The target is the tRNA threonylcarbamoyladenosine biosynthesis protein TsaE from a Myxococcales bacterium.

Target sequence: MIGATEGWLLTDAEATRAAGAALGRLVPAGLVLLAEGDLGAGKTTFAQGLARGLGVPPEHYVNSPTFAILQTHPGRVPFHHIDLYRLGDPDEIWALGLDDVLEGDGVSFVEWPERWPELAEGPHLRVHLADGPGGGRRLEITAQGAVAEGVRQAFIAAHGS

Starting minibinder sequence: RRRRRRRRLRRSSPEGRRERLELALRLFITFTRDYLEMIERGEPAEAAAQGLSVIAAALARAIRDYQ

Folding the sequences together gives this model.
Amino acid sequence: MIGATEGWLLTDAEATRAAGAALGRLVPAGLVLLAEGDLGAGKTTFAQGLARGLGVPPEHYVNSPTFAILQTHPGRVPFHHIDLYRLGDPDEIWALGLDDVLEGDGVSFVEWPERWPELAEGPHLRVHLADGPGGGRRLEITAQGAVAEGVRQAFIAAHGS
Amino acid sequence: RRRRRRRRLRRSSPEGRRERLELALRLFITFTRDYLEMIERGEPAEAAAQGLSVIAAALARAIRDYQ
Repeated sequence: MIGATEGWLLTDAEATRAAGAALGRLVPAGLVLLAEGDLGAGKTTFAQGLARGLGVPPEHYVNSPTFAILQTHPGRVPFHHIDLYRLGDPDEIWALGLDDVLEGDGVSFVEWPERWPELAEGPHLRVHLADGPGGGRRLEITAQGAVAEGVRQAFIAAHGS
Repeated sequence: RRRRRRRRLRRSSPEGRRERLELALRLFITFTRDYLEMIERGEPAEAAAQGLSVIAAALARAIRDYQ
């Protein structure tokens, strides 16, 4: 089942962080979030927001994990920030054990998930960021699976659209 | 669930252990080269060092399981 699409206009980086924080307050352990969008579309800024919403302490600074591959931050539940950009195929992801990380008890935010197409076949919350008017961003959120759909609905109710 | 079970079975098989070792080693070589190039250019490389730690841990596990 394909979930309904909701769109939001985000005027600047703090609006992007605020949207991430609203979502971060709602996400339960075990949820996988797939971050989609071109390079520079605000995915890492959104992740900073998620970390804030999950209660990650500010001294655990969230930066682009492109070179780090995986960074885990302490929060309400563990926050796994993953970037697959530099991995060439799913076998490399498997060799690194990243599948085990996603199946654990944290919340995972995966940038460049198209490097691992299998992720889209299971339950997930899709977060899509694109360029918007006036140098801002357009955010779309879709859900696959009952838990993800419940989170999406709670985000709509709390954040407004 | 079947995909998770298949990944677990692959990981424990003799051929899967060889595959993991080869892939982890190839990743380690590639990321080390990129890291050293960043150092030579004077670029901030702390995140790249963290990535090497992730790969090194995976490589260490692959070596232990291969033996």

Every structure described here, and every gain, loss or lack of change, is a computational estimate rather than a measurement.

## Variant 1: positions 10 and 27

In the starting binder, Arg10 forms a salt bridge with target Asp91 and rests against Trp94, while Leu27 contacts target Glu92 and Leu96. What happens with Arg10 to Glu and Leu27 to Asn together?

Result: The variant is a much poorer predicted binder, with no reliable placement on the target. Charge repulsion from Asp91 and the loss of a hydrophobic contact could both contribute. The starting design remains the running best.

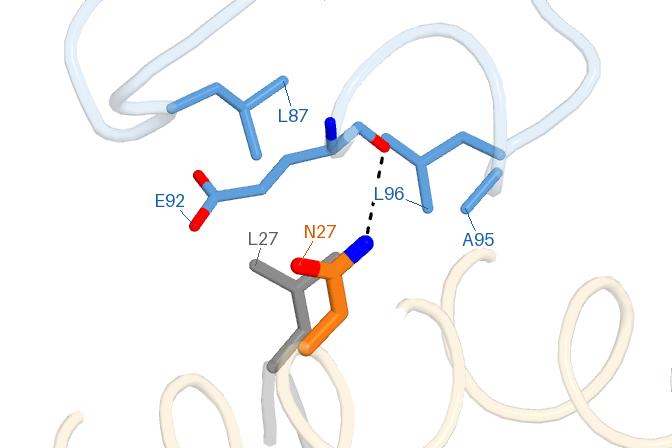
Leu27 to Asn near target Leu87, Glu92, Ala95 and Leu96, with the old side chain gray, the new one orange and target residues blue. Here and below, any dashes link polar atoms that lie close in one sampled model; only those that persist from model to model count as bonds in the text.

## Variant 2: position 7

Binder Arg7 lies against target Trp94 and Asp99 and forms salt bridges with Asp99, Glu103 and Glu118. How does Arg7 to Ala fare?

Result: The mutation is predicted to be tolerated, and the running best stays. The salt bridges go, and Ala7 hydrogen-bonds to Trp94 through its backbone. Exposed salt bridges often contribute little because water competes for the charges, which may apply here.

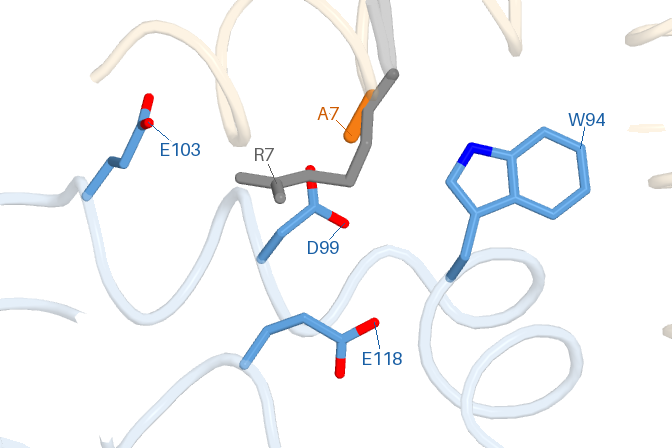
Arg7 to Ala near target Trp94, Asp99, Glu103 and Glu118.

## Variant 3: positions 7 and 31

Binder Arg7 reaches that acidic patch, and Phe31, on the second helix, sits against target Ile69 and Arg86. What do Arg7 to Lys and Phe31 to Tyr do together?

Result: They are expected to hurt and are set aside. Lys7 only grazes target Glu118, while Tyr31 contacts Phe67 and Ile69 but not Arg86. Binder Arg4, Arg11 and Asp34 also lose contacts. Since alanine is tolerated at position 7, the tyrosine is a plausible culprit, though it is not tested alone.

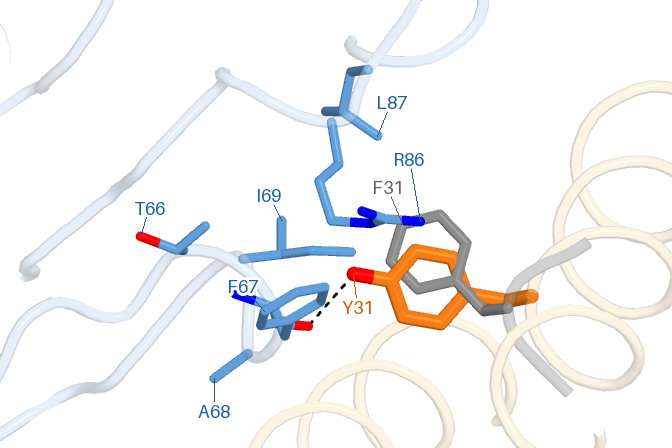
Phe31 to Tyr near target Phe67, Ile69 and Arg86.

## Variant 4: position 24

Binder Ala24, on the second helix, makes no lasting contact with the target. What follows from Ala24 to Leu?

Result: This is a better predicted binder and becomes the running best. Leu24 nestles against target Ala95 and Leu96, probably filling hydrophobic space that alanine leaves open. Binder Arg8 gains a salt bridge with target Asp100 and binder Arg20 a hydrogen bond to the Ala95 backbone, while binder Arg61 loses its bond to the Leu96 backbone.

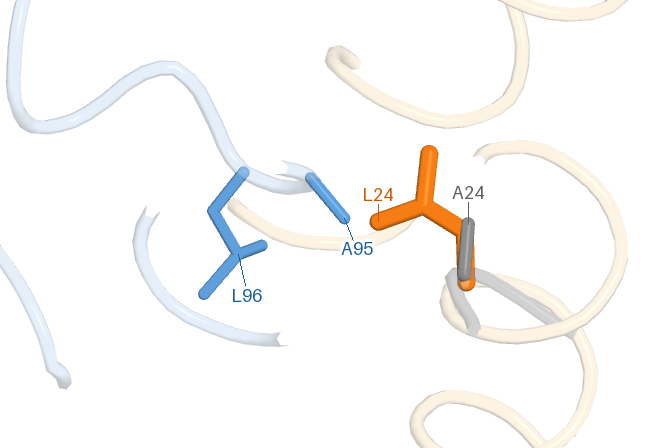
Ala24 to Leu beside target Ala95 and Leu96.

## Variant 5: positions 11 and 31

Binder Arg11 lies against target Trp94, hydrogen-bonds to its backbone and forms salt bridges with Asp99 and Asp100. Binder Phe31 contacts target Ile69 and Arg86. Can the design take Arg11 to Lys with Phe31 to Thr?

Result: The pair is predicted to be damaging and is dropped. Lys11 keeps the salt bridges and packing but not the hydrogen bond, and Thr31 loses steady contact. Either the guanidinium group or the aromatic ring may be missed.

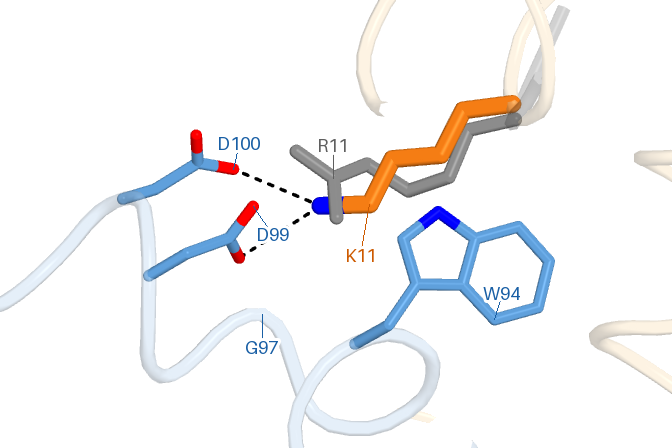
Arg11 to Lys near target Trp94, Asp99 and Asp100.

## Variant 6: positions 20 and 24

Binder Arg20 rests on target Trp94 and Ala95 and hydrogen-bonds to the Ala95 backbone, while Leu24 meets target Ala95 and Leu96. What about Arg20 to Met with Leu24 to Phe?

Result: These mutations are expected to hurt badly and are not kept. No dependable bound arrangement emerges. Methionine cannot donate arginine's hydrogen bond and phenylalanine may crowd the site, but this variant cannot separate the two effects.

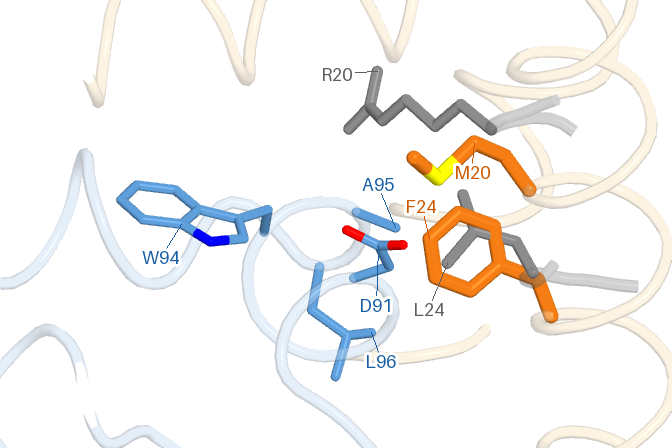
Leu24 to Phe and Arg20 to Met near target Asp91, Trp94, Ala95 and Leu96.

## Variant 7: position 27

Binder Leu27 touches target Glu92 and Leu96. How does Leu27 to His compare with the running best?

Result: It is a far poorer predicted binder, so leucine stays. His27 keeps the contact with Glu92 but loses Leu96. The site probably needs a nonpolar side chain, which also fits the variant carrying asparagine here.

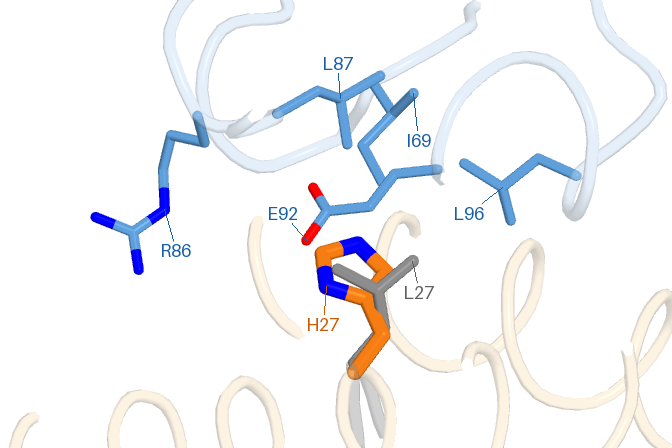
Leu27 to His near target Leu87, Glu92 and Leu96.

## Variant 8: positions 7 and 47

Binder Arg7 contacts target Trp94, Asp99, Glu103 and Glu118, while Ala47, on the third helix, only brushes target Ser64, Phe67 and Ala68. What comes of Arg7 to Ala with Ala47 to Gln?

Result: The pair is predicted to be advantageous, and both enter the running best. Gln47 hydrogen-bonds to the backbone of target Ser64, Thr66 and Phe67 and fits against Pro65, Phe67 and Ala68. Ala7 keeps a backbone bond to Trp94, and binder Leu27 now reaches target Leu87. Arg7 to Ala alone was neutral earlier, so the gain probably comes from the glutamine, whose amide suits a loop's exposed backbone.

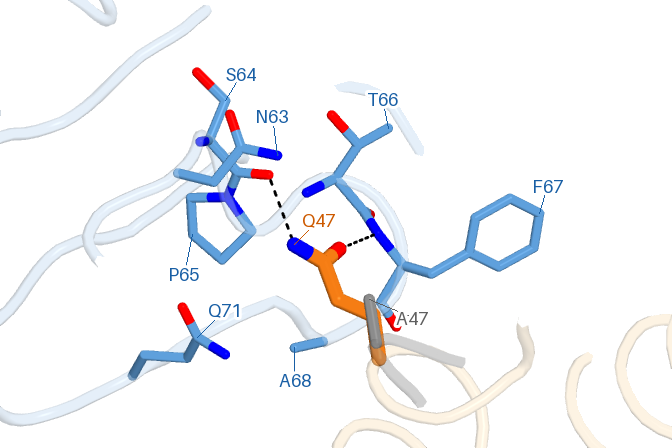
Ala47 to Gln beside the target loop from Asn63 to Ala68.

## Variant 9: position 29

Binder Ile29 sits on the second helix without steady target contact. Does a negative charge, through Ile29 to Asp, matter?

Result: The mutation is predicted to be neutral and is not adopted. Asp29 also stays clear of the target, which likely explains the tolerance. Binder Arg61 regains its bond to the target Leu96 backbone, with no evident benefit.

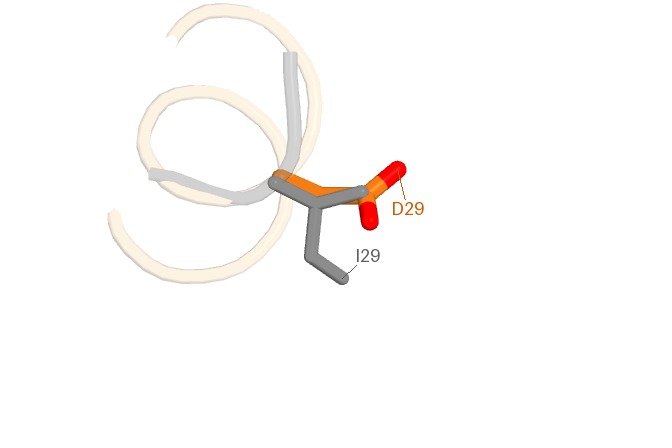
Ile29 to Asp, with no target residue close enough to draw.

## Variant 10: positions 11 and 20

Binder Arg11 engages target Trp94, Asp99 and Asp100, and Arg20 engages Trp94 and Ala95. What is the effect of Arg11 to Asn with Arg20 to Asp?

Result: The variant is a poorer predicted binder and is discarded. Asn11 makes no lasting contact, and Asp20 only touches Ala95. Both side chains are probably too short to cover Trp94, and the binder loses positive charge beside an acidic surface. Their separate shares are unknown.

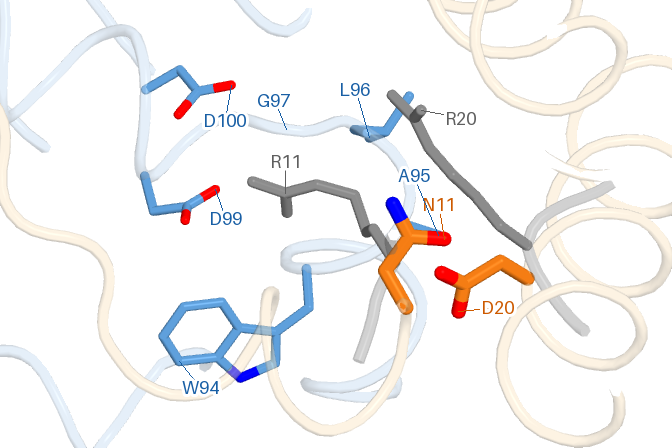
Arg20 to Asp and Arg11 to Asn near target Trp94, Ala95, Asp99 and Asp100.

## Variant 11: position 13

Binder Ser13, in the loop between the first two helices, has no regular partner on the target. What does Ser13 to Thr change?

Result: It is expected to make no real difference, and serine stays. Thr13 also remains out of contact, so its extra methyl group presumably has nothing on the target to act on.

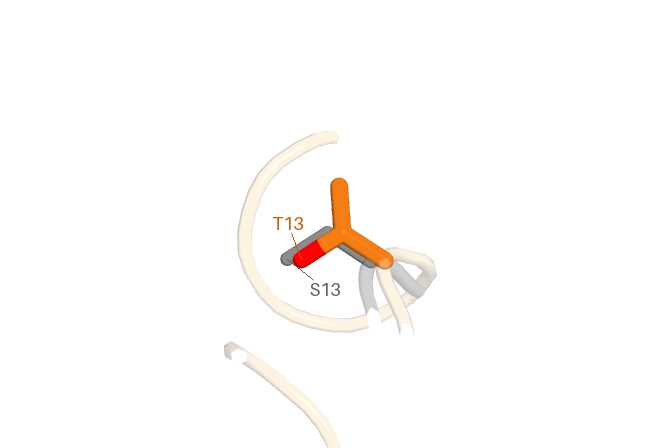
Ser13 to Thr, with no target residue near enough to show.

## Variant 12: position 20

Binder Arg20 lies on target Trp94 and Ala95 and donates a hydrogen bond to the Ala95 backbone. How does Arg20 to Lys, which keeps the charge, perform?

Result: The mutation is expected to hurt, so arginine remains. Lys20 keeps the packing but loses the hydrogen bond, and binder Arg11 loses its bond to the Trp94 backbone. Charge alone seems insufficient. The guanidinium group probably matters, consistent with the methionine and aspartate variants.

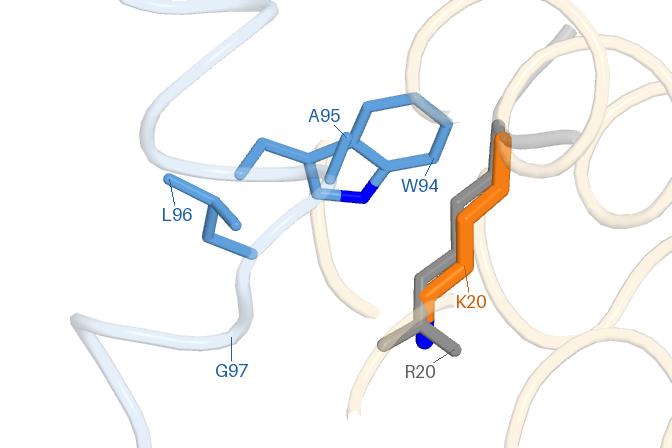
Arg20 to Lys near target Trp94, Ala95 and Leu96.

## Variant 13: positions 1 and 9

Arg1, at the binder's N-terminus, makes only glancing contact with target Glu103, and binder Leu9 has no steady contact. What happens with Arg1 to Ser and Leu9 to Ala?

Result: Together they are expected to help, giving a new running best. Ser1 hydrogen-bonds to Glu103 through both backbone and side chain, while Ala9 stays off the target. Binder Arg3 gains a salt bridge with Glu103, and binder Arg4 bonds to the Glu103 backbone and packs against target Asp100. The start of the helix may sit more snugly, though neither mutation is tested alone.

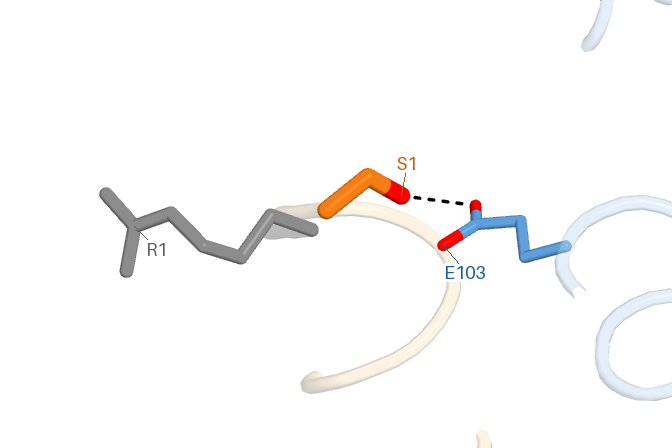
Arg1 to Ser beside target Glu103.

## Variant 14: position 10

Binder Arg10 pairs with target Asp91 and leans on Trp94. What does Arg10 to Gly do?

Result: It is predicted to be highly damaging and is rejected. Gly10 has no steady contact, and binder Ser1 and Arg3 lose their bonds to target Glu103. Arg10 may anchor the whole first helix, and glycine's flexibility could add to the cost.

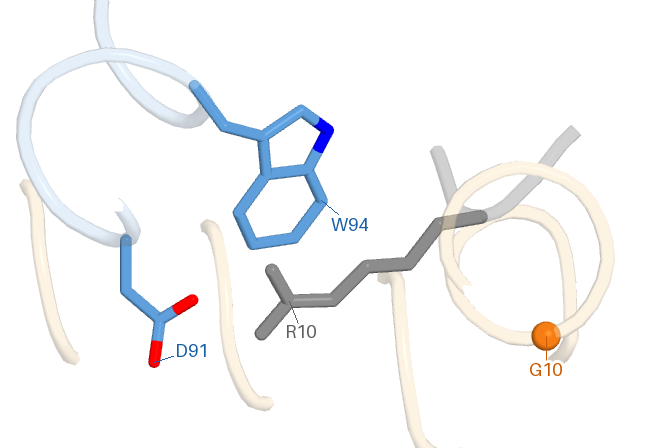
Arg10 to Gly near target Asp91 and Trp94.

## Variant 15: position 24

Binder Leu24 sits against target Ala95 and Leu96. What does Leu24 to Phe do on its own?

Result: The variant is a much poorer predicted binder, with no trustworthy bound structure, and leucine is retained. The rigid ring is probably too bulky for the space. This mutation could by itself account for the outcome of variant 6.

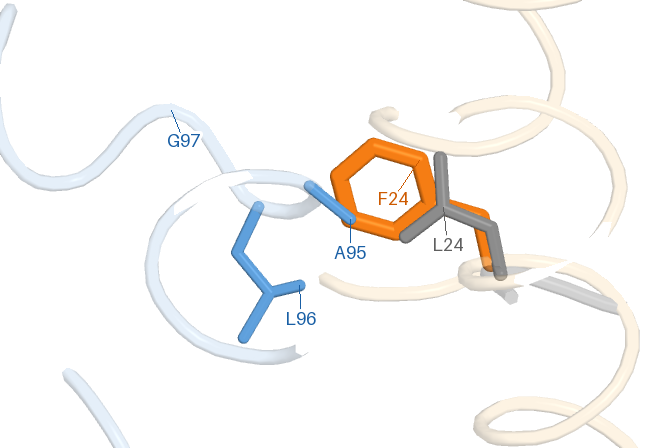
Leu24 to Phe, laid onto the earlier design's pose, near target Ala95, Leu96 and Gly97.

## Variant 16: position 58

Binder Ala58, on the third helix, touches target Leu96. What follows from Ala58 to Met?

Result: This is expected to hurt severely, so alanine stays. Met58 still touches Leu96, but binder Leu24 loses that contact. Binder Leu27 and Gln50 also part from target Leu87 and Ala68, respectively. The longer side chain likely wedges apart a close-fitting interface.

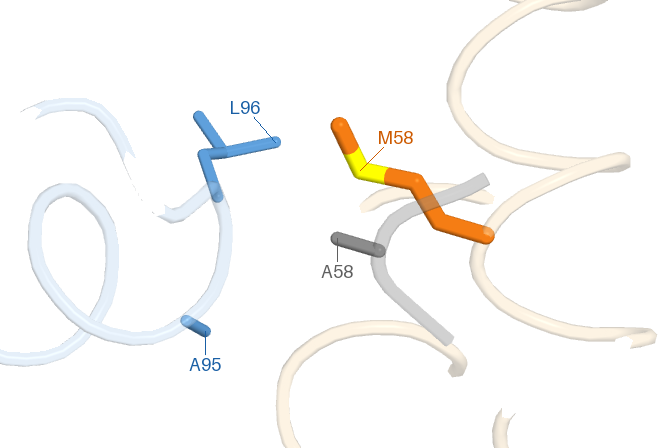
Ala58 to Met beside target Ala95 and Leu96.

## Variant 17: position 7

Binder Ala7 touches target Asp99 and hydrogen-bonds to Trp94 through its backbone. How does Ala7 to Ser fare?

Result: It is predicted to be damaging and is not carried forward. Ser7 keeps the backbone bond but loses Asp99. Binder Arg3 and Arg4 give up contacts with target Glu103 and Asp100, although Arg4 gains a salt bridge with Glu103. Serine favors helices less than alanine or arginine does, which may unsettle this segment.

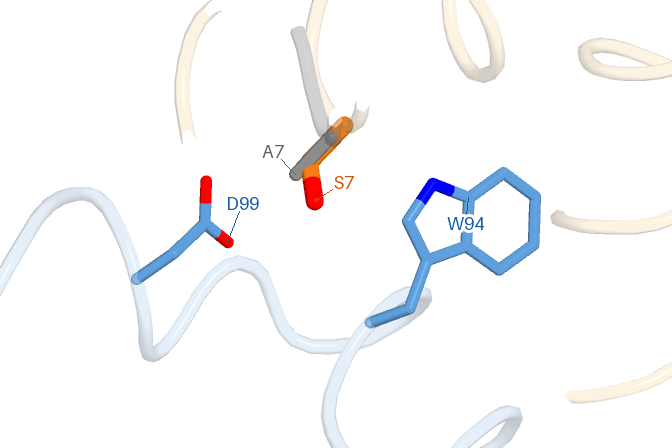
Ala7 to Ser near target Trp94 and Asp99.

## Variant 18: position 10

Binder Arg10 spans target Asp91 and Trp94. Can Arg10 to His serve the same role?

Result: The variant is a far poorer predicted binder, and arginine stays. His10 holds neither partner. Binder Ser1 and Arg3 lose their bonds to target Glu103, with Arg3 turning to Glu121. Histidine is shorter and mostly uncharged, so this result, like those with glycine and glutamate, suggests a need for both reach and positive charge.

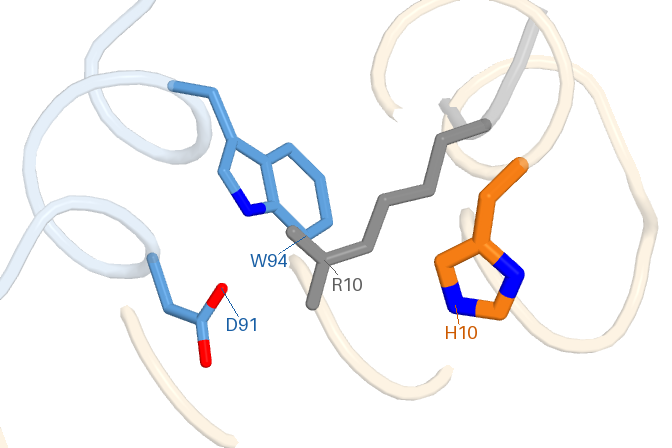
Arg10 to His near target Asp91 and Trp94.

## Variant 19: position 24

Binder Leu24 covers target Ala95 and Leu96, close to several acidic target residues. What about Leu24 to Arg?

Result: The mutation is predicted to be very damaging and is dropped. The binder finds no convincing position on the target. A long, charged side chain probably cannot fit this small nonpolar site, despite the nearby acids.

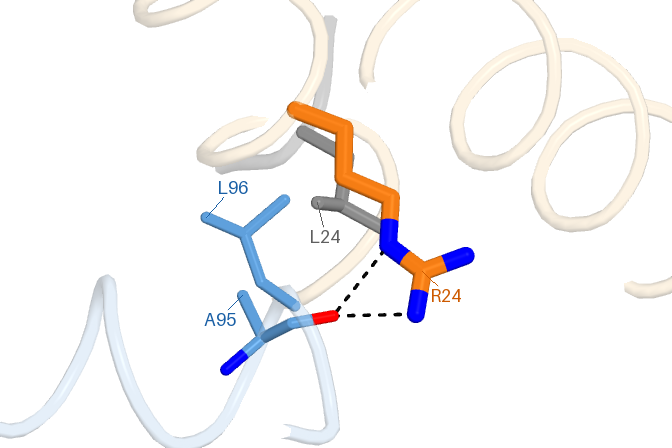
Leu24 to Arg beside target Ala95 and Leu96.

## The final design

The best design overall is variant 13, which carries Arg1 to Ser, Arg7 to Ala, Leu9 to Ala, Ala24 to Leu and Ala47 to Gln. It is a far better predicted binder than the start, and its interface is modelled with confidence.

Final sequence: SRRRRRARARRSSPEGRRERLELLLRLFITFTRDYLEMIERGEPAEQAAQGLSVIAAALARAIRDYQ

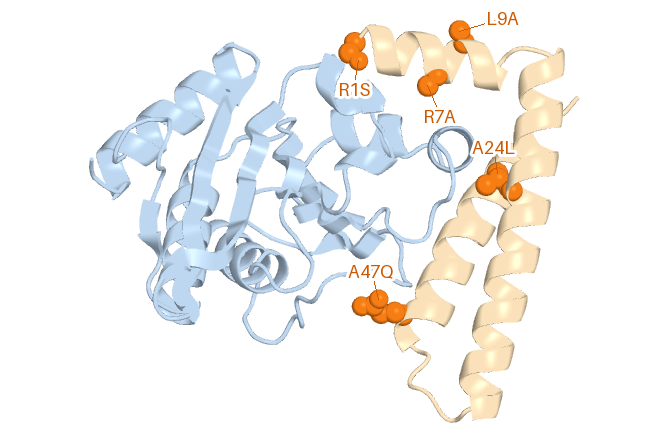
The final complex, with the target pale blue, the binder pale orange and side chains that differ from the start as orange spheres.

## What the target wants

The predictions favor a closely fitted hydrophobic center around target Ala95 and Leu96, with leucine at binder positions 24 and 27 and a small alanine at 58. Binder Leu23 and Ile55 also pack here but are untested.

Around target Trp94 and the neighboring aspartates, they favor arginine at binder positions 10 and 20, and probably 11, combining packing with salt bridges or backbone hydrogen bonds. Position 7 does as well with alanine as with arginine.

At the edges, they favor binder Gln47 against the backbone of the target's Ser64 to Phe67 loop and, less certainly, Phe31 against target Ile69 and Arg86. Binder Ser1 beside target Glu103 is favored in combination with Ala9.

The predictions argue against aromatic or charged bulk at binder position 24, methionine at 58, polar side chains at 27, serine at 7, and replacing Arg10 or Arg20, even with lysine in the case of Arg20.